# Antibody variants against a bacterial DUF1214 domain-containing protein

Target sequence: MFENRPTETQYFYTDNDASGTQMSGGESYEITFAPGQEPPVDGFWSLTLYNDKHLFHANELKRYSLGTKNKDLKRNPDGSLTLYAGAKSPGSDKEANWLPAPDGTFSLYIRAYWGKEPILDGSWQPPSIKRRA

Starting Fv, numbered sequentially along each chain: VH: EVQLQESGPSLVKPSQTLSLTCSVTGDSKPYNQWSWIRKFPGNKLEYMGYIMSNGGQIYHPSLKSRISITRDTSKNQYYLQLNSVTTEDTATYYCASRDGSVWGAGTTVTVSS VL: DIVLTQSPATLSVTPGDSVSLSCRASQSVDDELHWYQQKSHESPRLLIKYANKRASGIPSRFSGSGSGTDFTLSINSVETEDFGMYFCQQSIGLIPTFGGGTKLEIK

Folding the sequences together gives this model.
């Protein structure tokens, strides 16, 4: 922990999936961090979902972000982490990793609190967002 | 240590474009995101927008059609452009680090005919 | 928009008094609530970040508490240099918003 840090939080955002298409909750999306490629921070990170008015999407899970503070996140056998976004549940076995979306357009933001040097210099970048079939 | 200073006109006529510059000096390496914030008469603060480390910009939705935040990294300068101003844009304009730890001195801009 | 309501609007005190300033959010902002001080003719100064963490160089008489929707800035034994405006700001929204401020003034 760096006690005299001059800067606190960095943000990364997208409206679009990997193909450049605007995301909409009627589709399903995967965000996969390769092993060792979760946001490099001394503090915490989160993936947050915003509706088209830049507000949280109200949902029955009352879940607005997923990240370091979510202790129930499930990692894949190879050590990677896949998070899911969409209006429909990706299934009960993936619900811990699911960030509910509205039926309409939405944005995803990564917050990196106390980012390490790769966050600060830009050499770390968030993964592409894969649209599920 | 890092210092920020806003510069630009103090008087702008309605319908014109307000252009301000934020000059960043000193040890700015830990700071990679920069914001423009304004304070209206009556002490209301508005976060206008910011520029992120990858060059992307986030703008207040009410300003999105007429705001532009840009940068020249070789000069360590950050620019605010606000088109089609009205008297309601009269305010003190600040640049600041995105996390609010460092602020410029502010520059007061009056929009008046 | 996430609305931050600060109370009281004005607080008149004598140096040495201890005070609490309130900030209430229209919806949960988790711990992403920050406090700023602004003295007359000066820029805002970050006092408290993430609800309860003092920014670099801030005296220990300043402390913050709360989470979700209700937040408090406390000043233990107000000093003469503490008079001025105090603003809360949330950062959980994509665009931050500020409260309307509390003026701390000498009685």
């Amino acid at each position: 922990m760096f006690e005299n840090r001059p800067t606190e939080t960095q943000y990364f955002y997208t409206d679009n999936d990997a193909s450049g298409t605007q995301m909409s909750g009627g589709e399903s999306y995967e965000i996969t961090f390769a092993p060792g490629q979760e946001p490099p921070v001394d503090g915490f990170w989160s993936l947050t979902l915003y509706n088209d008015k830049h507000l949280f999407h109200a949902n029955e899970l009352k879940r607005y972000s997923l990240g370091t503070k979510n202790k129930d996140l499930k990692r894949n056998p190879d050590g990677s982490l896949t998070l899911y976004a969409g209006a429909k549940s990706p299934g009960s076995d993936k619900e811990a990793n699911w960030l509910p979306a509205p039926d309409g357009t939405f944005s995803l933001y990564i917050r990196a609190y106390w980012g390490k040097e790769p966050i600060l210099d830009g050499s770390w970048q968030p993964p592409s967002i894969k649209r599920r079939a | 240590e890092v210092q920020l200073q806003e510069s630009g006109p103090s008087l702008v006529k309605p319908s014109q474009t307000l252009s301000l510059t934020c000059s960043v000096t000193g040890d700015s390496k830990p700071y990679n995101q920069w914001s423009w914030i304004r304070k209206f008469p009556g002490n209301k603060l508005e976060y206008m927008g910011y520029i992120m480390s990858n060059g992307g910009q986030i703008y207040h939705p009410s300003l999105k059609s007429r705001i532009s935040i840009t940068r020249d990294t070789s000069k360590n300068q950050y620019y605010l452009q606000l088109n089609s101003v009205t008297t309601e844009d009269t305010a003190t304009y600040y640049c600041a680090s995105r996390d609010g730890s460092v602020w410029g001195a502010g520059t007061t801009v009056t929009v008046s005919s | 928009d996430i609305v931050l309501t600060q109370s009281p609007a004005t607080l008149s005190v004598t140096p040495g008094d201890s005070v609490s300033l309130s900030c209430r959010a229209s919806q949960s902002v988790d711990d992403e609530l920050h406090w700023y001080q602004q003295k007359s003719h000066e820029s805002p100064r970050l006092l408290i970040k993430y609800a309860n963490k003092r920014a670099s160089g801030i005296p220990s008489r300043f402390s913050g508490s709360g989470s979700g929707t209700d937040f408090t800035l406390s000043i233990n034994s107000v000093e003469t240099e503490d008079f001025g405006m105090y603003f809360c700001q949330q950062s959980i929204g994509l665009i931050p918003t500020f409260g309307g401020g509390t003026k701390l003034e000498i009685k």

All structures and binding outcomes here are predictions from modeled complexes, not measurements.

## Light CDR3 and the heavy loops

The first variant swaps G to L at light position 93, in CDR3, where glycine only grazes target Y50 and R111. Placed in the starting design, it is predicted to shift binding favorably. The binder repositions, leucine rests against target L55 and F56, and light L94 reaches target Y11. Covering that hydrophobic patch probably explains the gain. This becomes the working design.

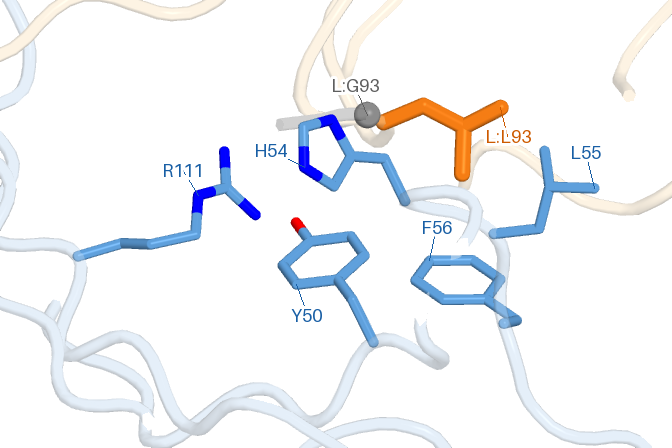
G to L at light 93 near target L55 and F56, with the old side chain gray, the new one orange and the target blue. Dashes in these pictures mark polar contacts in a single prediction; only those that persist from model to model count as bonds in the text.

Next come Y to F at heavy 31, D to K at heavy 99 and L to T at light 94. Heavy Y31 skims target P6 and E8, heavy D99 lies against E8, and light L94 nestles among target Y11, Y50, H54 and Y109. Under this variant, the modeled interaction is strongly disfavored. No reliable binding arrangement emerges, so there are no contacts to interpret, though polar threonine may suit that aromatic cluster poorly.

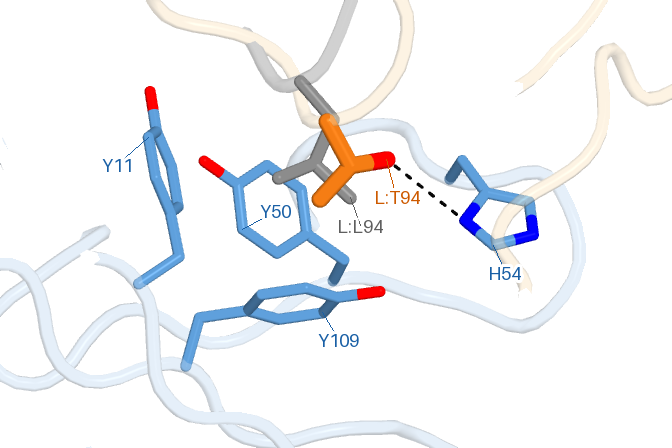
L to T at light 94, with target Y11, Y50, H54 and Y109.

Three heavy swaps follow: N to K at 32, I to V at 58 and D to E at 99. N32 touches target P6 and hydrogen-bonds to Q10, I58 touches target Y109, and D99 sits by target E8. Following these swaps, the complex shows impaired predicted binding. Lysine reaches the target L120 backbone, valine meets target Y13 and glutamate target T7. Heavy Q33 and R98 lose hydrogen bonds to target T9 and Y11, respectively, which may outweigh the additions.

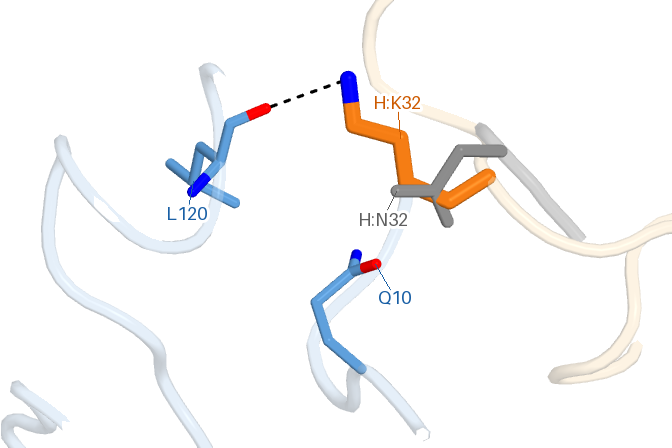
N to K at heavy 32 near target Q10 and L120, with the old binder overlaid on the new pose.

Another variant combines Y to R at heavy 50, I to F at heavy 58 and L to I at light 94. The old residues respectively brush target Y11, touch Y109 and occupy the aromatic cluster. One would expect it to bind more weakly than the working design. Phenylalanine spans target Y13, H54 and Y109, but arginine finds no lasting partner. Light 94, heavy M52 and heavy R98 all stop packing against target Y11, a plausible cost.

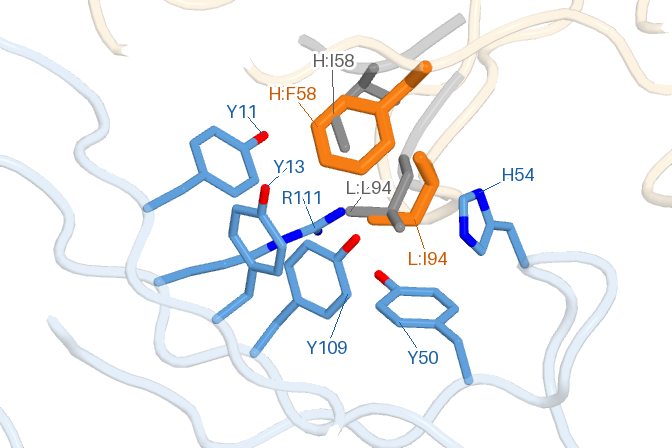
L to I at light 94 and I to F at heavy 58, with target Y11, Y13, H54 and Y109.

## The heavy loops along target P6 to Y11

Heavy CDR3 now takes R to L at 98, D to E at 99 and S to Y at 101. R98 hydrogen-bonds to target T9 and Y11, D99 makes a backbone hydrogen bond to target E8 despite their like charges, and S101 has no consistent partner. Together, the swaps shift predicted binding favorably. Leucine lies against target Y11, tyrosine covers E8, and glutamate hydrogen-bonds to T9 and Y11, although light D31 loses its salt bridge to target K69. Glutamate also appeared in an earlier losing variant, so its longer reach may need these neighbors. All three carry forward.

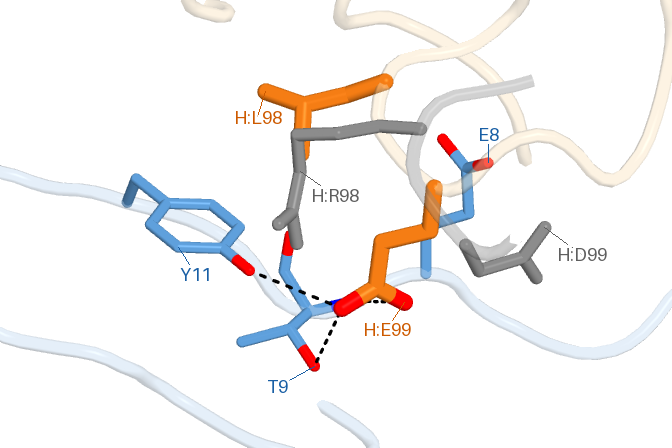
D to E at heavy 99 and R to L at heavy 98, with target E8, T9 and Y11.

The next swaps are Y to Q at heavy 31, S to G at heavy 53 and E to S at light 32. These give up, in order, packing against target E8, a hydrogen bond to Q10 and a salt bridge to R111. The interaction is predicted to be disfavored. Glutamine bonds to target T7, but the other replacements engage nothing consistently. Heavy N32, S97 and L98 also lose hydrogen bonds, suggesting a looser hold around target E8 and Q10.

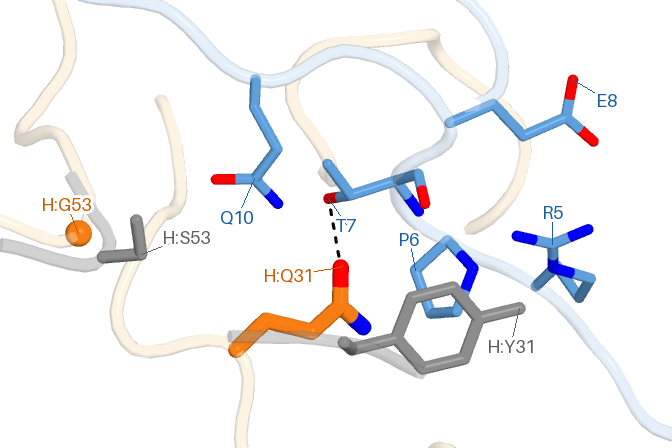
Y to Q at heavy 31 and S to G at heavy 53, with target T7, E8 and Q10.

A lone swap, D to S at heavy 27, alters a CDR1 residue with no lasting target contact. Afterward, the modeled complex shows impaired binding. Serine makes no contact either, so the cause is unclear. The effect may be indirect, since the binder moves and heavy P30, Y31 and N32 lose contacts with target T7, E8 and Q10.

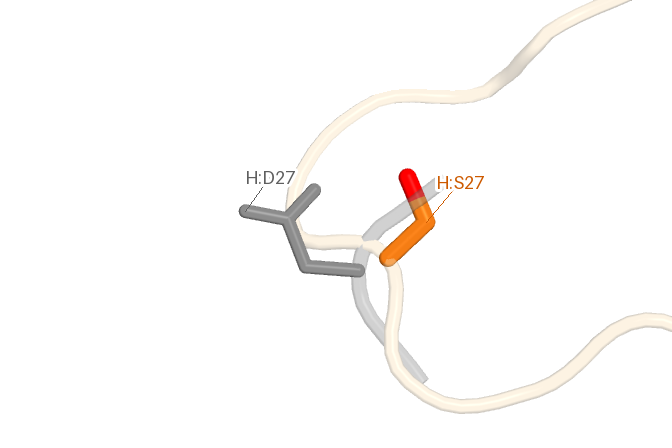
D to S at heavy 27, with the old binder overlaid on the new pose and no target residue near enough to draw.

Y to N at heavy 31, also alone, removes the ring lying against target E8. One would expect this variant to bind more weakly. Asparagine touches target T7 instead, and heavy N32 and S97 lose their hydrogen bonds to target Q10 and E8. Tyrosine may help hold the loops in register.

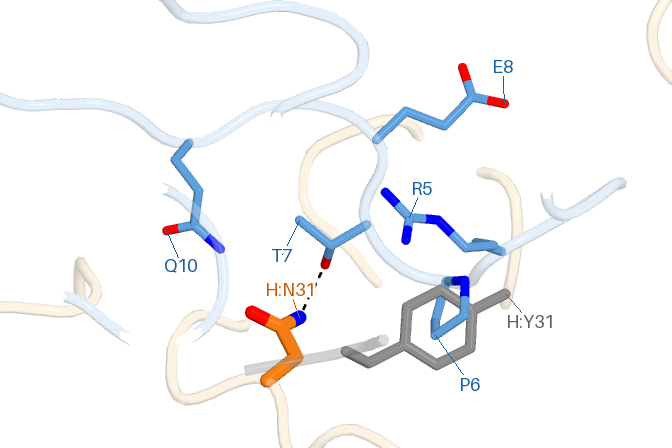
Y to N at heavy 31, with target T7, E8 and Q10.

Next are N to R at heavy 32, Y to L at heavy 50 and E to D at heavy 99. All three originals make hydrogen bonds: N32 to target Q10 and the L120 backbone, Y50 to target Y109, and E99 to target E8, T9 and Y11. Placed in the working design, these swaps shift predicted binding sharply for the worse. Arginine only skims the surface, leucine disengages, and aspartate contacts target T7 and E8 but misses T9 and Y11. Disrupting several polar anchors at once probably explains the size of the drop.

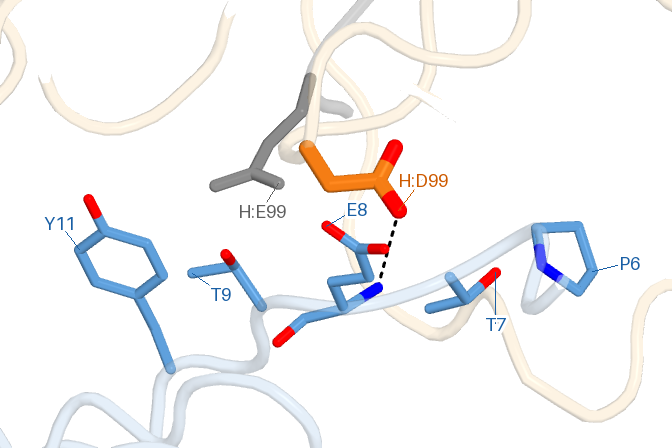
E to D at heavy 99, with target T7, E8, T9 and Y11.

Y to G at heavy 31 and Y to N at heavy 101 replace both tyrosines flanking target E8. Under this variant, the computed interaction is disfavored. The glycine backbone bonds to target Q10 and asparagine touches P6, while heavy N32 and Q33 lose contacts with Q10. Small residues seemingly cannot replace the rings' broad surfaces.

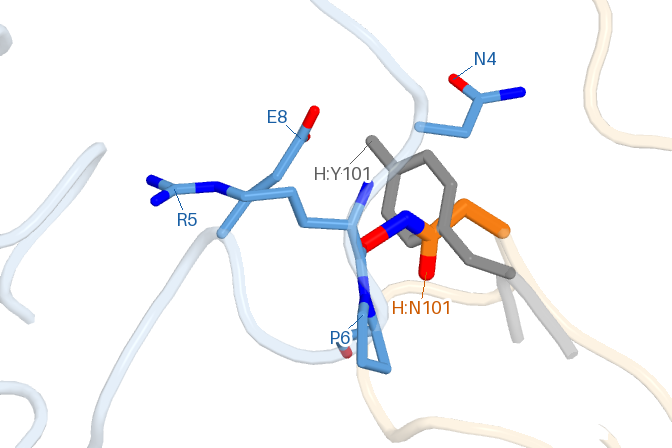
Y to N at heavy 101, with target P6 and E8.

Another heavy set is Q to N at 33, E to D at 99 and Y to I at 101. Q33 bonds to the backbone of target T9 and Y11, E99 bonds to the same residues, and Y101 covers target E8. Following the swaps, predicted binding is impaired. Asparagine disengages, aspartate makes only glancing contact, and isoleucine moves to target P6. Positions 33 and 99 each keep their chemistry but lose a methylene, suggesting that reach matters.

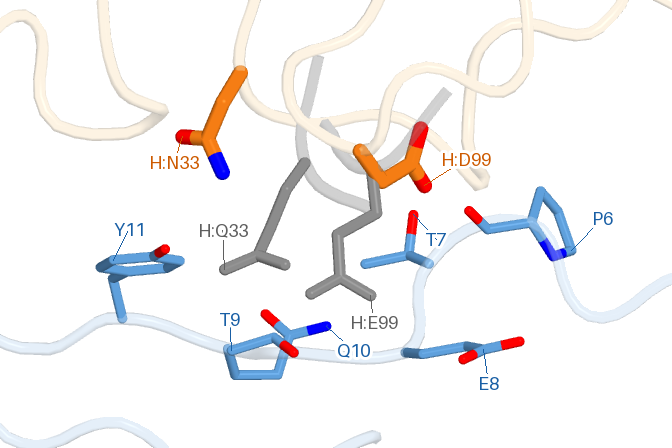
E to D at heavy 99 and Q to N at heavy 33, with target E8, T9, Q10 and Y11.

Y to N at heavy 31 returns, with S to F at heavy 53 and S to Y at heavy 97. The tyrosine touches target E8, and the serines hydrogen-bond to target Q10 and E8, respectively. One would expect weaker binding than the working design's. Asparagine hardly reaches the target and neither new ring settles against it. The rings may be too bulky, though the position 31 swap is already unfavorable alone.

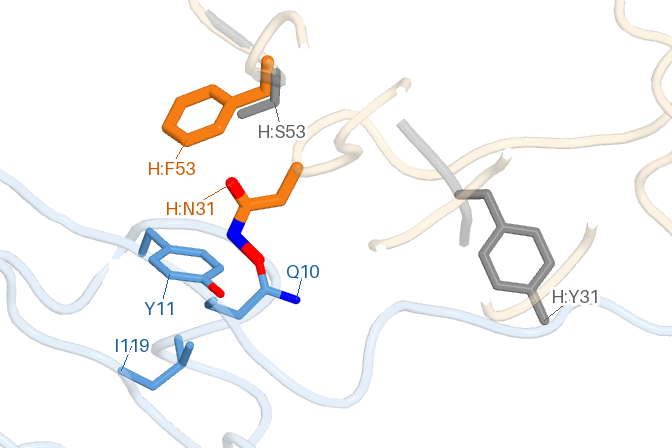
Y to N at heavy 31 and S to F at heavy 53 near target Q10 and Y11, with the old binder overlaid on the new pose.

## Heavy CDR2 and the surrounding loops

Heavy CDR2 takes M to L at 52 and G to S at 56. Methionine rests against target Y11, while glycine has no regular partner. The pair is predicted to shift binding favorably. Leucine keeps the Y11 contact, serine brushes target Y13, and light K53 reaches target F2, while light E32 loses its salt bridge to target R111. These contacts do not clearly explain the gain, though leucine's lower flexibility might help. Both swaps join the working design.

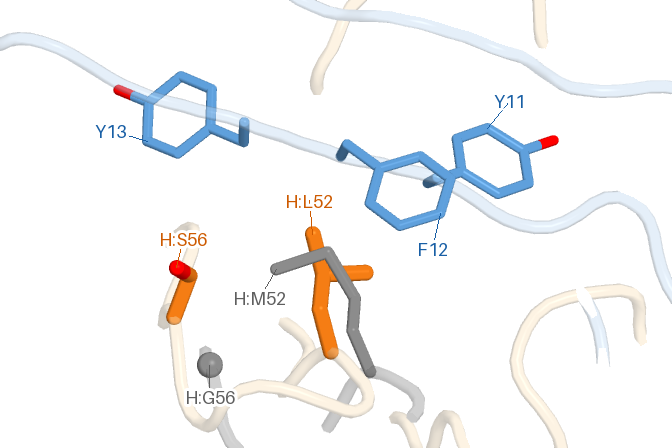
M to L at heavy 52 and G to S at heavy 56, with target Y11 and Y13.

Next come P to R at heavy 30, L to N at heavy 52 and Y to H at heavy 101. The originals touch target T7, target Y11, and target N4 and E8, respectively. Under this variant, the modeled interaction is disfavored. Arginine adds a bond to the target P6 backbone and histidine retains E8, but asparagine only grazes Y11. Losing nonpolar contact with that ring is a plausible cause.

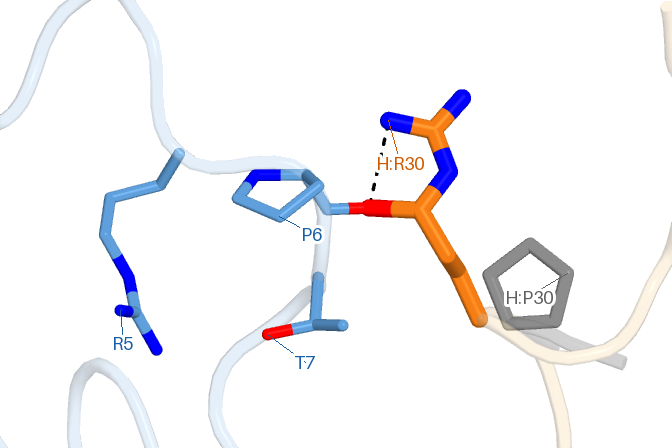
P to R at heavy 30, with target R5, P6 and T7.

The light chain then takes D to E at 30, D to S at 31 and K to M at 53. Neither CDR1 aspartate holds the target consistently, and the CDR2 lysine touches target F2. Following these swaps, the complex shows improved predicted binding. Positions 30 and 31 stay unengaged, but methionine and light Y50 now lie against target W114, and light E32 against target Y113. An uncharged, flexible side chain probably suits the tryptophan, though methionine is never tested alone. All three are kept.

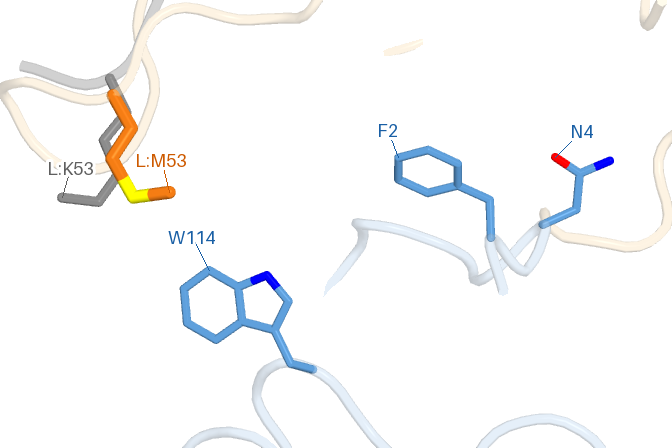
K to M at light 53, with target F2, N4 and W114.

Y to F at heavy 31 and L to Y at heavy 52 change residues touching target E8 and Y11, respectively. One would expect this variant to bind more weakly than the working design. The new tyrosine spans target Y11 and Y13, and light-chain salt bridges form, but phenylalanine disengages and heavy N32 and Q33 lose bonds to target Q10 and T9. Either the missing hydroxyl or the added bulk could be displacing heavy CDR1.

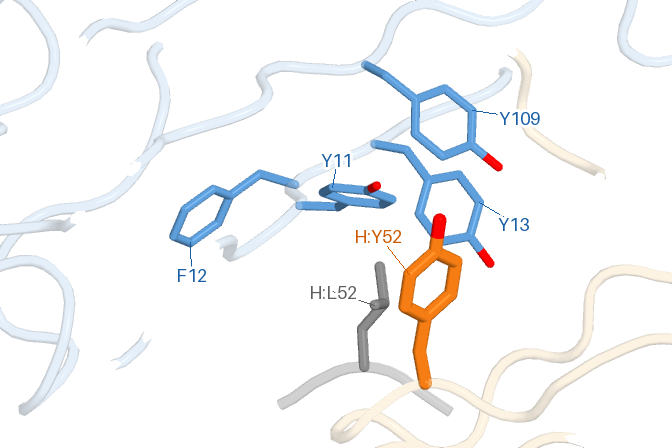
L to Y at heavy 52, with target Y11, Y13 and Y109.

## What this target wants

The best design is the working design after the swaps at light 30, 31 and 53. It has a confidently modeled interface and is predicted to bind far better than the starting Fv.

Final sequence: VH: EVQLQESGPSLVKPSQTLSLTCSVTGDSKPYNQWSWIRKFPGNKLEYMGYILSNGSQIYHPSLKSRISITRDTSKNQYYLQLNSVTTEDTATYYCASLEGYVWGAGTTVTVSS VL: DIVLTQSPATLSVTPGDSVSLSCRASQSVESELHWYQQKSHESPRLLIKYANMRASGIPSRFSGSGSGTDFTLSINSVETEDFGMYFCQQSILLIPTFGGGTKLEIK

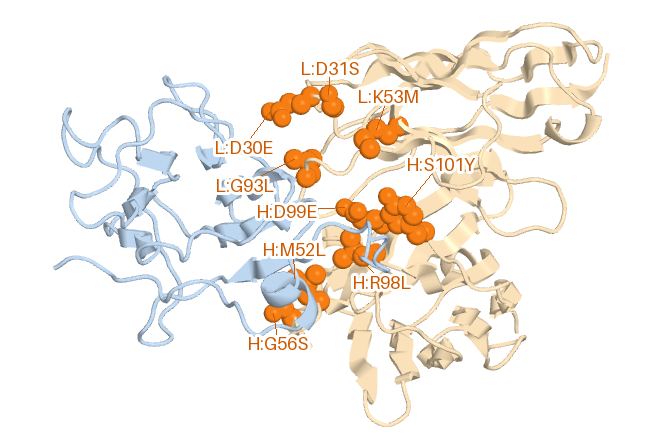
The whole final complex, with the target pale blue, the binder pale orange and side chains that differ from the start as orange spheres.

The predictions favor a hydrogen-bond network along target E8 to Y11, made by long polar side chains at heavy Q33 and E99 and short ones at heavy N32 and S97. Tyrosines at heavy 31 and 101 cover target E8, and heavy Y50 bonds to target Y109.

Around that network, they favor aliphatic side chains against aromatic ones: heavy L52 and L98 at target Y11, light I92 and L93 at target F56, light L94 among target Y13, Y50, H54 and Y109, and light M53 at target W114. The backbone of light 91 and 92 also bonds to target R111.

They disfavor replacing heavy Y31 or D27 with the residues tried. On evidence from combined swaps only, they also disfavor shortening heavy 33 or 99, long basic residues at heavy 32, and small polar residues at heavy 52 or light 94. Salt bridges to target K69 and R111 appear dispensable, since both turn up in losing variants and the best design has neither.